# Minibinder design against a 2'-5' RNA ligase family protein

The target is a 2'-5' RNA ligase family protein from Paenibacillaceae.

Target sequence: MYGVVLHFDSETNHKINNLWGELNEEGISSYANEIENRKPHLTIADYSDLEESSFKNRFCEYYDSTPRLCLTFSMLGTFIKSGALFLSPNPTMELLELHFNHHHHFKEYNVFSNSTYNPEKWIPHCTIANRLSDQRLLEALQYSTKRLERIQAEVQEISLIKLQYKDNKRVVETILSKELT

Starting binder sequence: MEVTLKELLEIAQKLKKKYDNVYVVFELDDKVLALRYDKGGVYVAFVFEKDNDKFRLLEGEAEEVLKR

All structures and binding effects described here were predicted by computation and are not experimental measurements.

## The binder's first strand and its surroundings

The first step made A12G+D29Q in the starting binder, and the pair was predicted to bind more weakly. A12, in the binder's first helix, had rested against target I80, which glycine hardly reached. D29, in the loop after the first strand, had formed a salt bridge with target R150, whereas neutral glutamine only grazed R150 and S74. Either loss could have mattered, as could glycine's tendency to destabilize helices. The starting design remained the template, the best design so far and the basis for the next mutations.

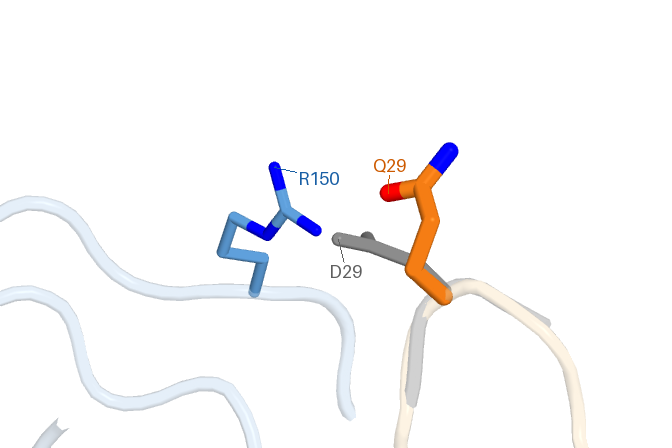
D29Q near target R150, with the old side chain in gray, the new one in orange and target residues in blue. The close-ups each come from a single predicted structure, whose polar contacts are dashed; only those that persist from model to model count as bonds in the text.

Step 2, V24L+E27D, was favored by the calculation and became the template. Both positions lie in the binder's first strand. L24 kept valine's backbone hydrogen bonds to target T78, and D27 lay against target M75 as glutamate had. Elsewhere, binder K16 reached target K81, while binder L28 lost touch with target L76. The longer leucine may have better suited the hydrophobic surface nearby, but the contacts offered no clear explanation, and neither mutation was tested alone.

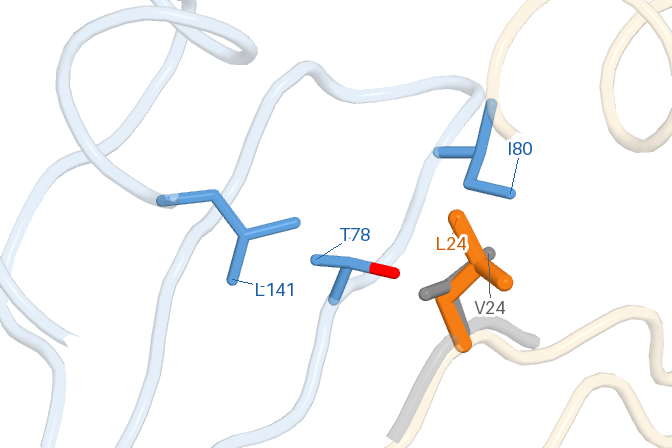
V24L with target T78, I80 and L141.

With Y23M alone in step 3, the binder was predicted to bind more tightly, and the mutation was carried forward. In the template, this strand tyrosine had only brushed target T78, F79 and I123. Methionine settled against F79 and I123, suggesting that a flexible hydrophobic chain fitted there better than a rigid ring. Binder V22 gained a backbone hydrogen bond and packing with target I80, and binder F26 reached target L141. The gain came even though, at the strand's other end, binder L28 lost its backbone bond to target S74 and binder D29 lost its salt bridge.

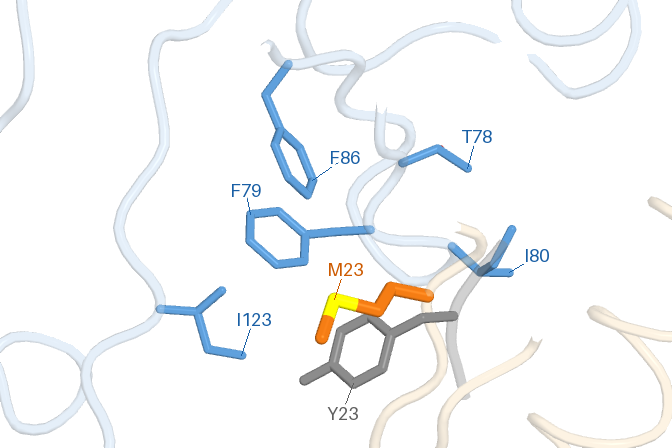
Y23M among target T78, F79, I80, F86 and I123.

## The face of the binder's first helix

Step 4 introduced L5I+Q13M, which left predicted binding about the same, so the template was retained. I5 covered the same target helix residues as leucine: L138, L141 and Q142. M13 gave up glutamine's hydrogen bond to target D134 and instead leaned on D134 and I80. Nearby, binder V22 lost its backbone bond to I80, while binder L28 regained its own to target S74. These exchanges may have balanced out, and the hydrogen bond from Q13 appeared dispensable in this combination.

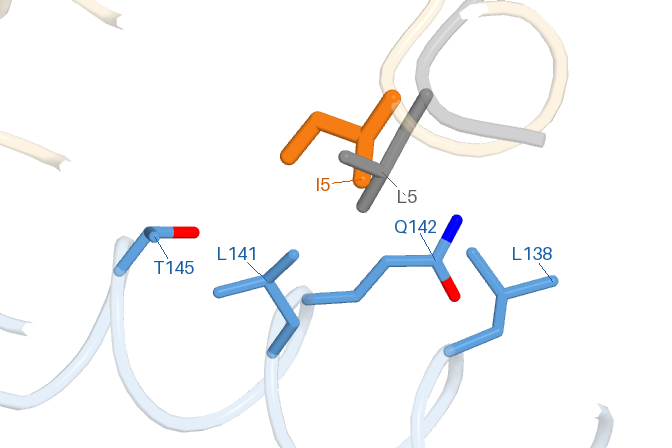
L5I beside target L138, L141, Q142 and T145.

The calculation favored L5M+A45E in step 5, making it the new template. M5 again met target L138, L141 and Q142, while position 45, in the binder's third strand, had no lasting target contact before or after. Binder Q13 drew closer to target D134, M23 reached target T78, and L28 recovered its backbone bond to target S74, although binder L9 and F26 both lost contact with L141. Methionine may have adapted better to the largely hydrophobic patch, but an indirect contribution from E45 could not be excluded.

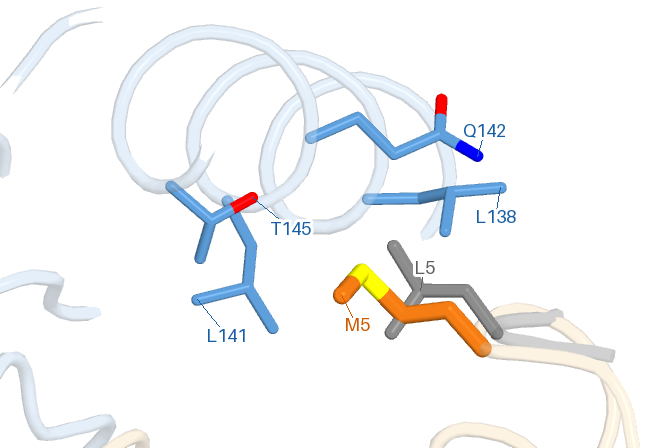
L5M beside target L138, L141, Q142 and T145.

K6E, in step 6, made no appreciable difference to predicted binding and was not kept. Glutamate lay against target L138 just as lysine had. Since reversing the charge changed so little, this helix position probably contributed through the carbon portion of its side chain.

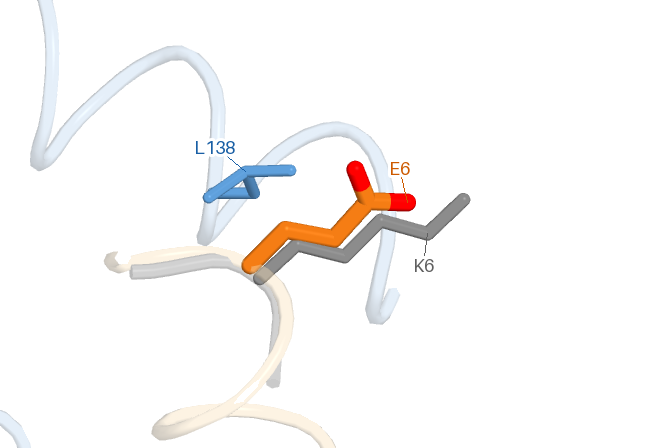
K6E next to target L138.

In step 7, A12Y+Q13H was predicted to bind much more weakly and was discarded. H13 preserved the hydrogen bond to target D134. Y12 extended beyond alanine's contact with target I80 to reach D134 and L138, and binder K16 and L24 also gained contacts. However, binder M5 lost target L141, K6 lost L138, and L9 lost L137. A plausible reading is that the bulky ring displaced the helix from its hydrophobic seat, although histidine's share was not isolated. New contacts did not by themselves make a better design.

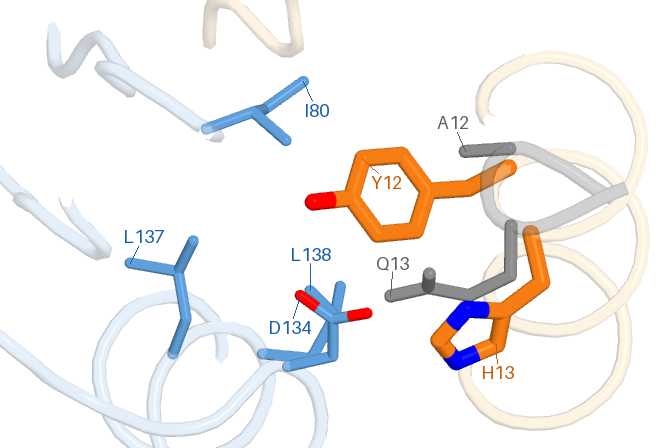
A12Y+Q13H with target I80, D134, L137 and L138, the old binder superimposed on the new pose.

## The loop near target R150 and the helix-strand contact surface

Step 8 combined M5N+L28Y, which the calculation strongly disfavored, leaving the template in place. Short, polar N5 lost target L141 and only skimmed L138 and Q142. In the binder loop, Y28 kept the backbone bond to target S74 and the contacts with L148 and E149. It also reached L76 and T145 and formed a hydrogen bond to the backbone of target S144, while binder D29 lost its packing against R150. The loss of hydrophobic cover at position 5 was the likelier cause, though the larger tyrosine may have contributed.

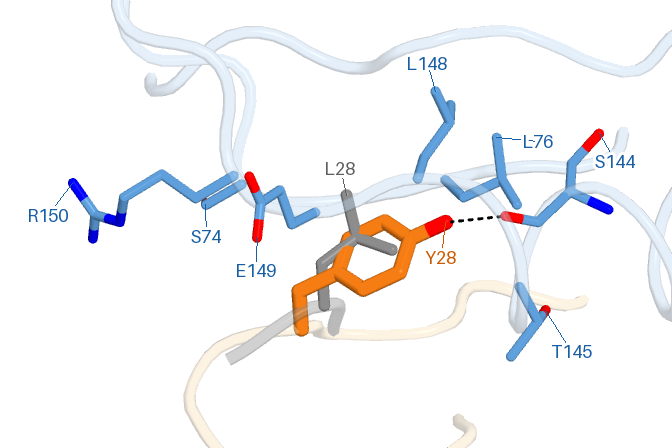
L28Y among target S74, L76, S144, T145, L148, E149 and R150.

Predicted binding was essentially unchanged by D29L in step 9, and the mutation was not adopted. The current template again showed the salt bridge from binder D29 to target R150. Leucine removed it and made only glancing contact with R150 and S74. The bridge therefore seemed to add little, perhaps because water competes well for charged groups at an interface's rim. By inference, A12G was the more likely source of the setback in step 1.

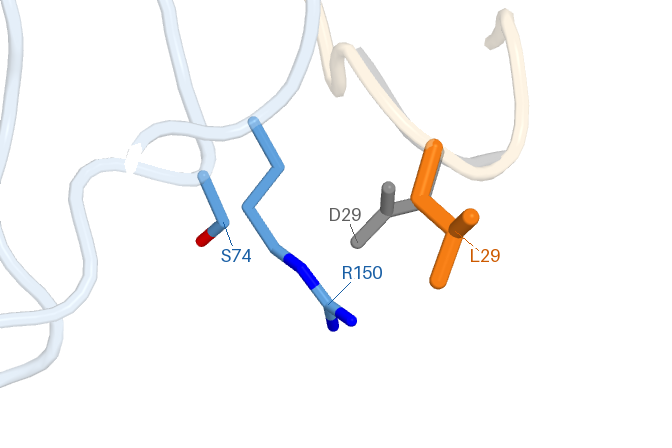
D29L near target S74 and R150.

The A12N+Q13E variant of step 10 was predicted to bind far more weakly and was set aside. N12 still touched target I80, but brought a larger, polar group to that hydrophobic side chain. E13 replaced a hydrogen bond to target D134 with a nearby like charge. As in step 7, binder M5, K6 and L9 lost their respective contacts with target L141, L138 and L137, and a new salt bridge from binder K16 to D134 did not compensate. Crowding at position 12, repulsion at position 13, or both may have shifted the helix.

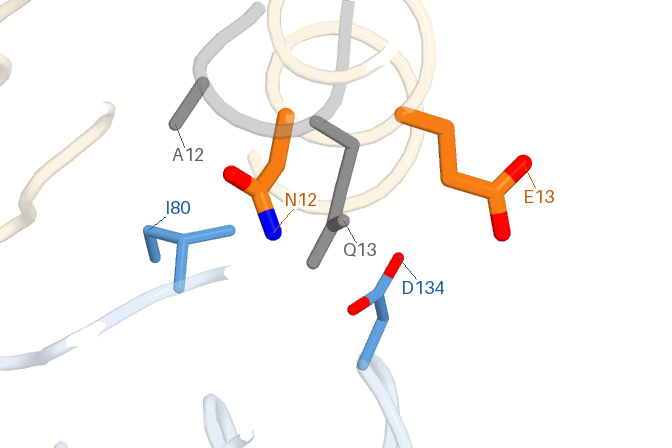
A12N+Q13E facing target I80 and D134.

Step 11, K16R+L24H, was disfavored by the calculation, so the template stood. R16 kept lysine's contact with target I80 and also reached K81, another positively charged residue. H24 retained the backbone bonds to target T78, added a side-chain hydrogen bond to it, and pressed against T78 and I80. Its binder neighbor M23 slipped from target T78 and F79 toward F86. A polar ring may have been costly in these hydrophobic surroundings despite its extra bond, though the effect of arginine could not be separated.

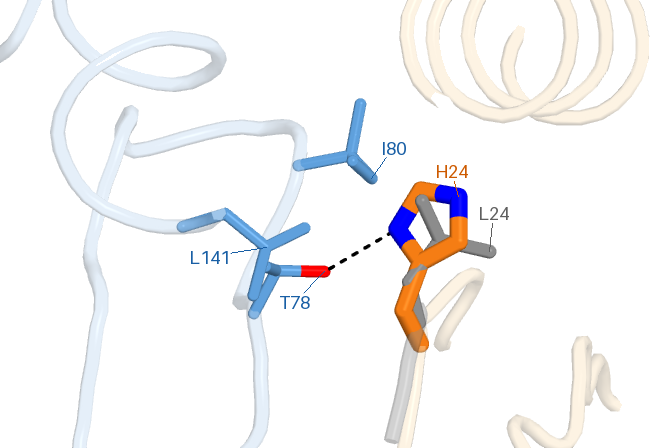
L24H with target T78, I80 and L141.

For L28M+D29E in step 12, the calculation showed no clear preference, and neither mutation was carried forward. M28 held the backbone bond to target S74 and the contacts with S74, L148 and E149, while adding M75 and L76. E29 maintained the salt bridge to target R150. This binder loop apparently tolerated conservative substitutions without gaining from the longer side chains.

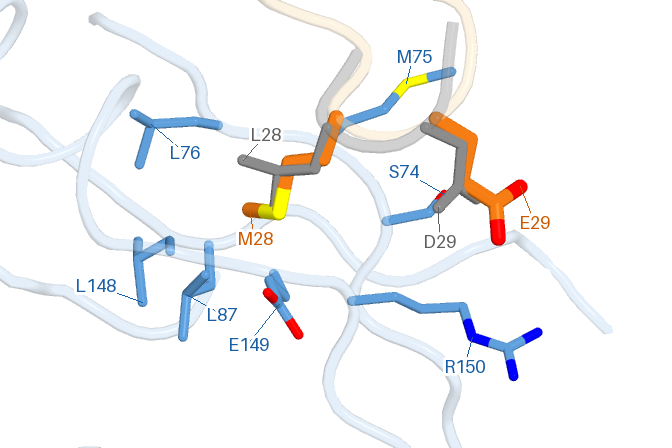
L28M+D29E among target S74, M75, L76, L87, L148, E149 and R150.

M5Y+L24E, made in step 13, was strongly disfavored by the calculation and dropped. Y5 touched target L138 and Q142 but missed L141. Like histidine before it, E24 added a hydrogen bond to target T78 and lay against T78 and I80, this time placing a charge beside the hydrophobic surface. Binder K6, L9 and A12 lost their respective contacts with target L138, L137 and I80. Salt bridges appeared from binder K16 to target D134 and from binder D20 to target K81, but seemingly could not make up for the disrupted packing. Either mutation, or both, could have been responsible.

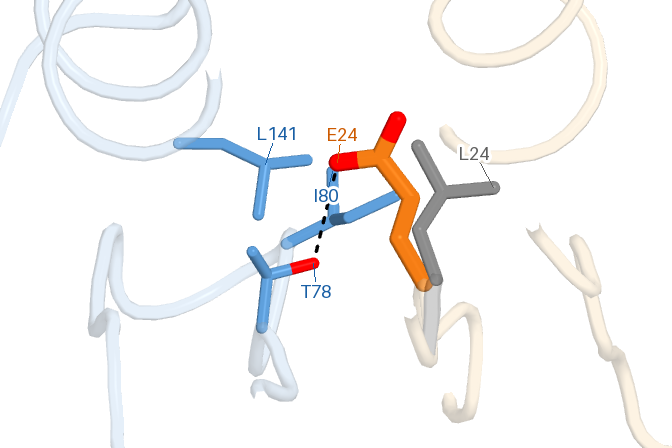
L24E with target T78, I80 and L141.

## The middle of the binder helix and the outlying loops

After L9M+K14R in step 14, the binder was predicted to bind more tightly, and this design became the template. M9 kept leucine's contacts with target L137 and L138 and also reached I80, spanning the hydrophobic surface between the target's two helical segments. Position 14 made no persistent target contact as either lysine or arginine. Binder K16 gained a salt bridge to target D134, here with the helix packing preserved. Methionine's added reach was a plausible explanation, although the pair was only tested together.

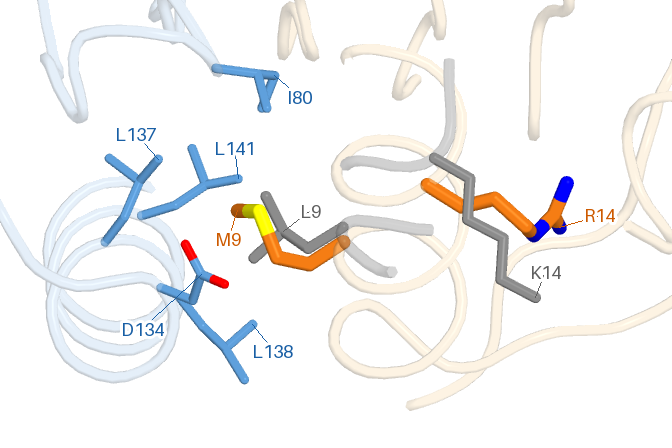
L9M+K14R with target I80, D134, L137, L138 and L141.

Step 15 tested Y19L+N52G, and predicted binding stayed about level, so the template was unchanged. Both positions lie in binder loops, and neither engaged the target steadily before or after mutation, which was consistent with the neutral outcome.

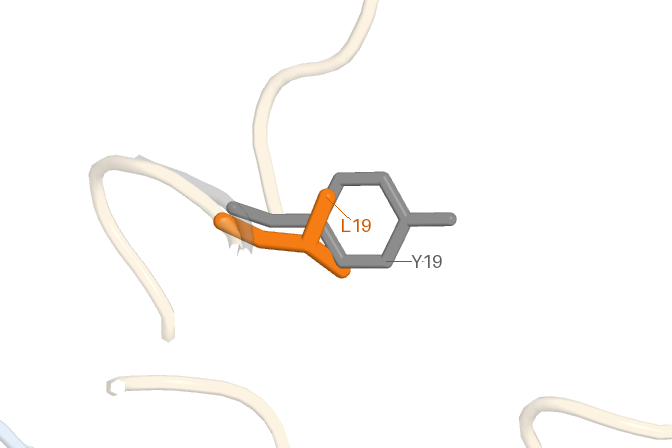
Y19L, with no target residue close enough to be drawn.

## What the target wants from a binder

The best design overall came from step 14 and carried L5M+L9M+K14R+Y23M+V24L+E27D+A45E. It was predicted to bind much more tightly than the starting binder, and its interface was modelled with confidence.

Final binder sequence: MEVTMKELMEIAQRLKKKYDNVMLVFDLDDKVLALRYDKGGVYVEFVFEKDNDKFRLLEGEAEEVLKR

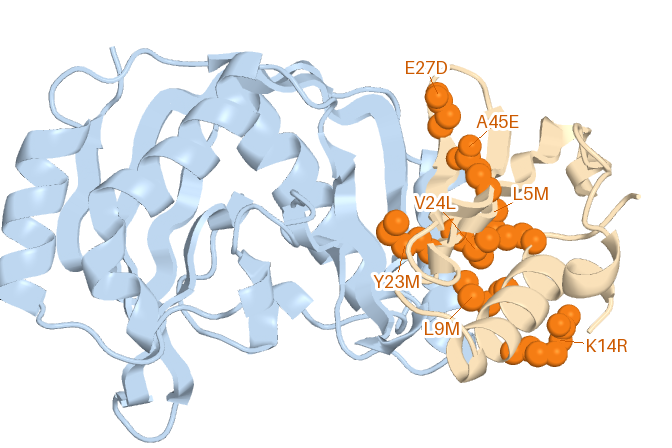
The whole final complex, with the target in pale blue, the binder in pale orange and side chains that differ from the start as orange spheres.

The predictions favored a binder strand paired with the target's backbone, through hydrogen bonds from binder V22, L24, F26 and L28 to target I80, T78, L76 and S74, respectively. Along it, they favored hydrophobic side chains: methionine over tyrosine at position 23, against target F79, and leucine at position 24, against I80 and L141. Binder V25 and F26, which met target M75 and T145, were never varied.

On the binder helix, the favored designs had flexible, nonaromatic hydrophobic residues at positions 5 and 9, with methionines together covering target I80, L137, L138, L141 and Q142. They kept a small alanine at position 12 against I80, and offered target D134 a neutral Q13 and a positive K16. The calculation tolerated charge reversal at binder position 6, methionine at 13 and 28, and loss of the salt bridge at 29.

The substitutions to avoid, bearing in mind that each was judged as part of a pair, were asparagine or tyrosine at binder position 5; glycine, asparagine or tyrosine at 12; an acid at 13; and histidine or glutamate at 24. Across these steps, the predictions favored well-fitted hydrophobic packing over extra hydrogen bonds or salt bridges gained at its expense.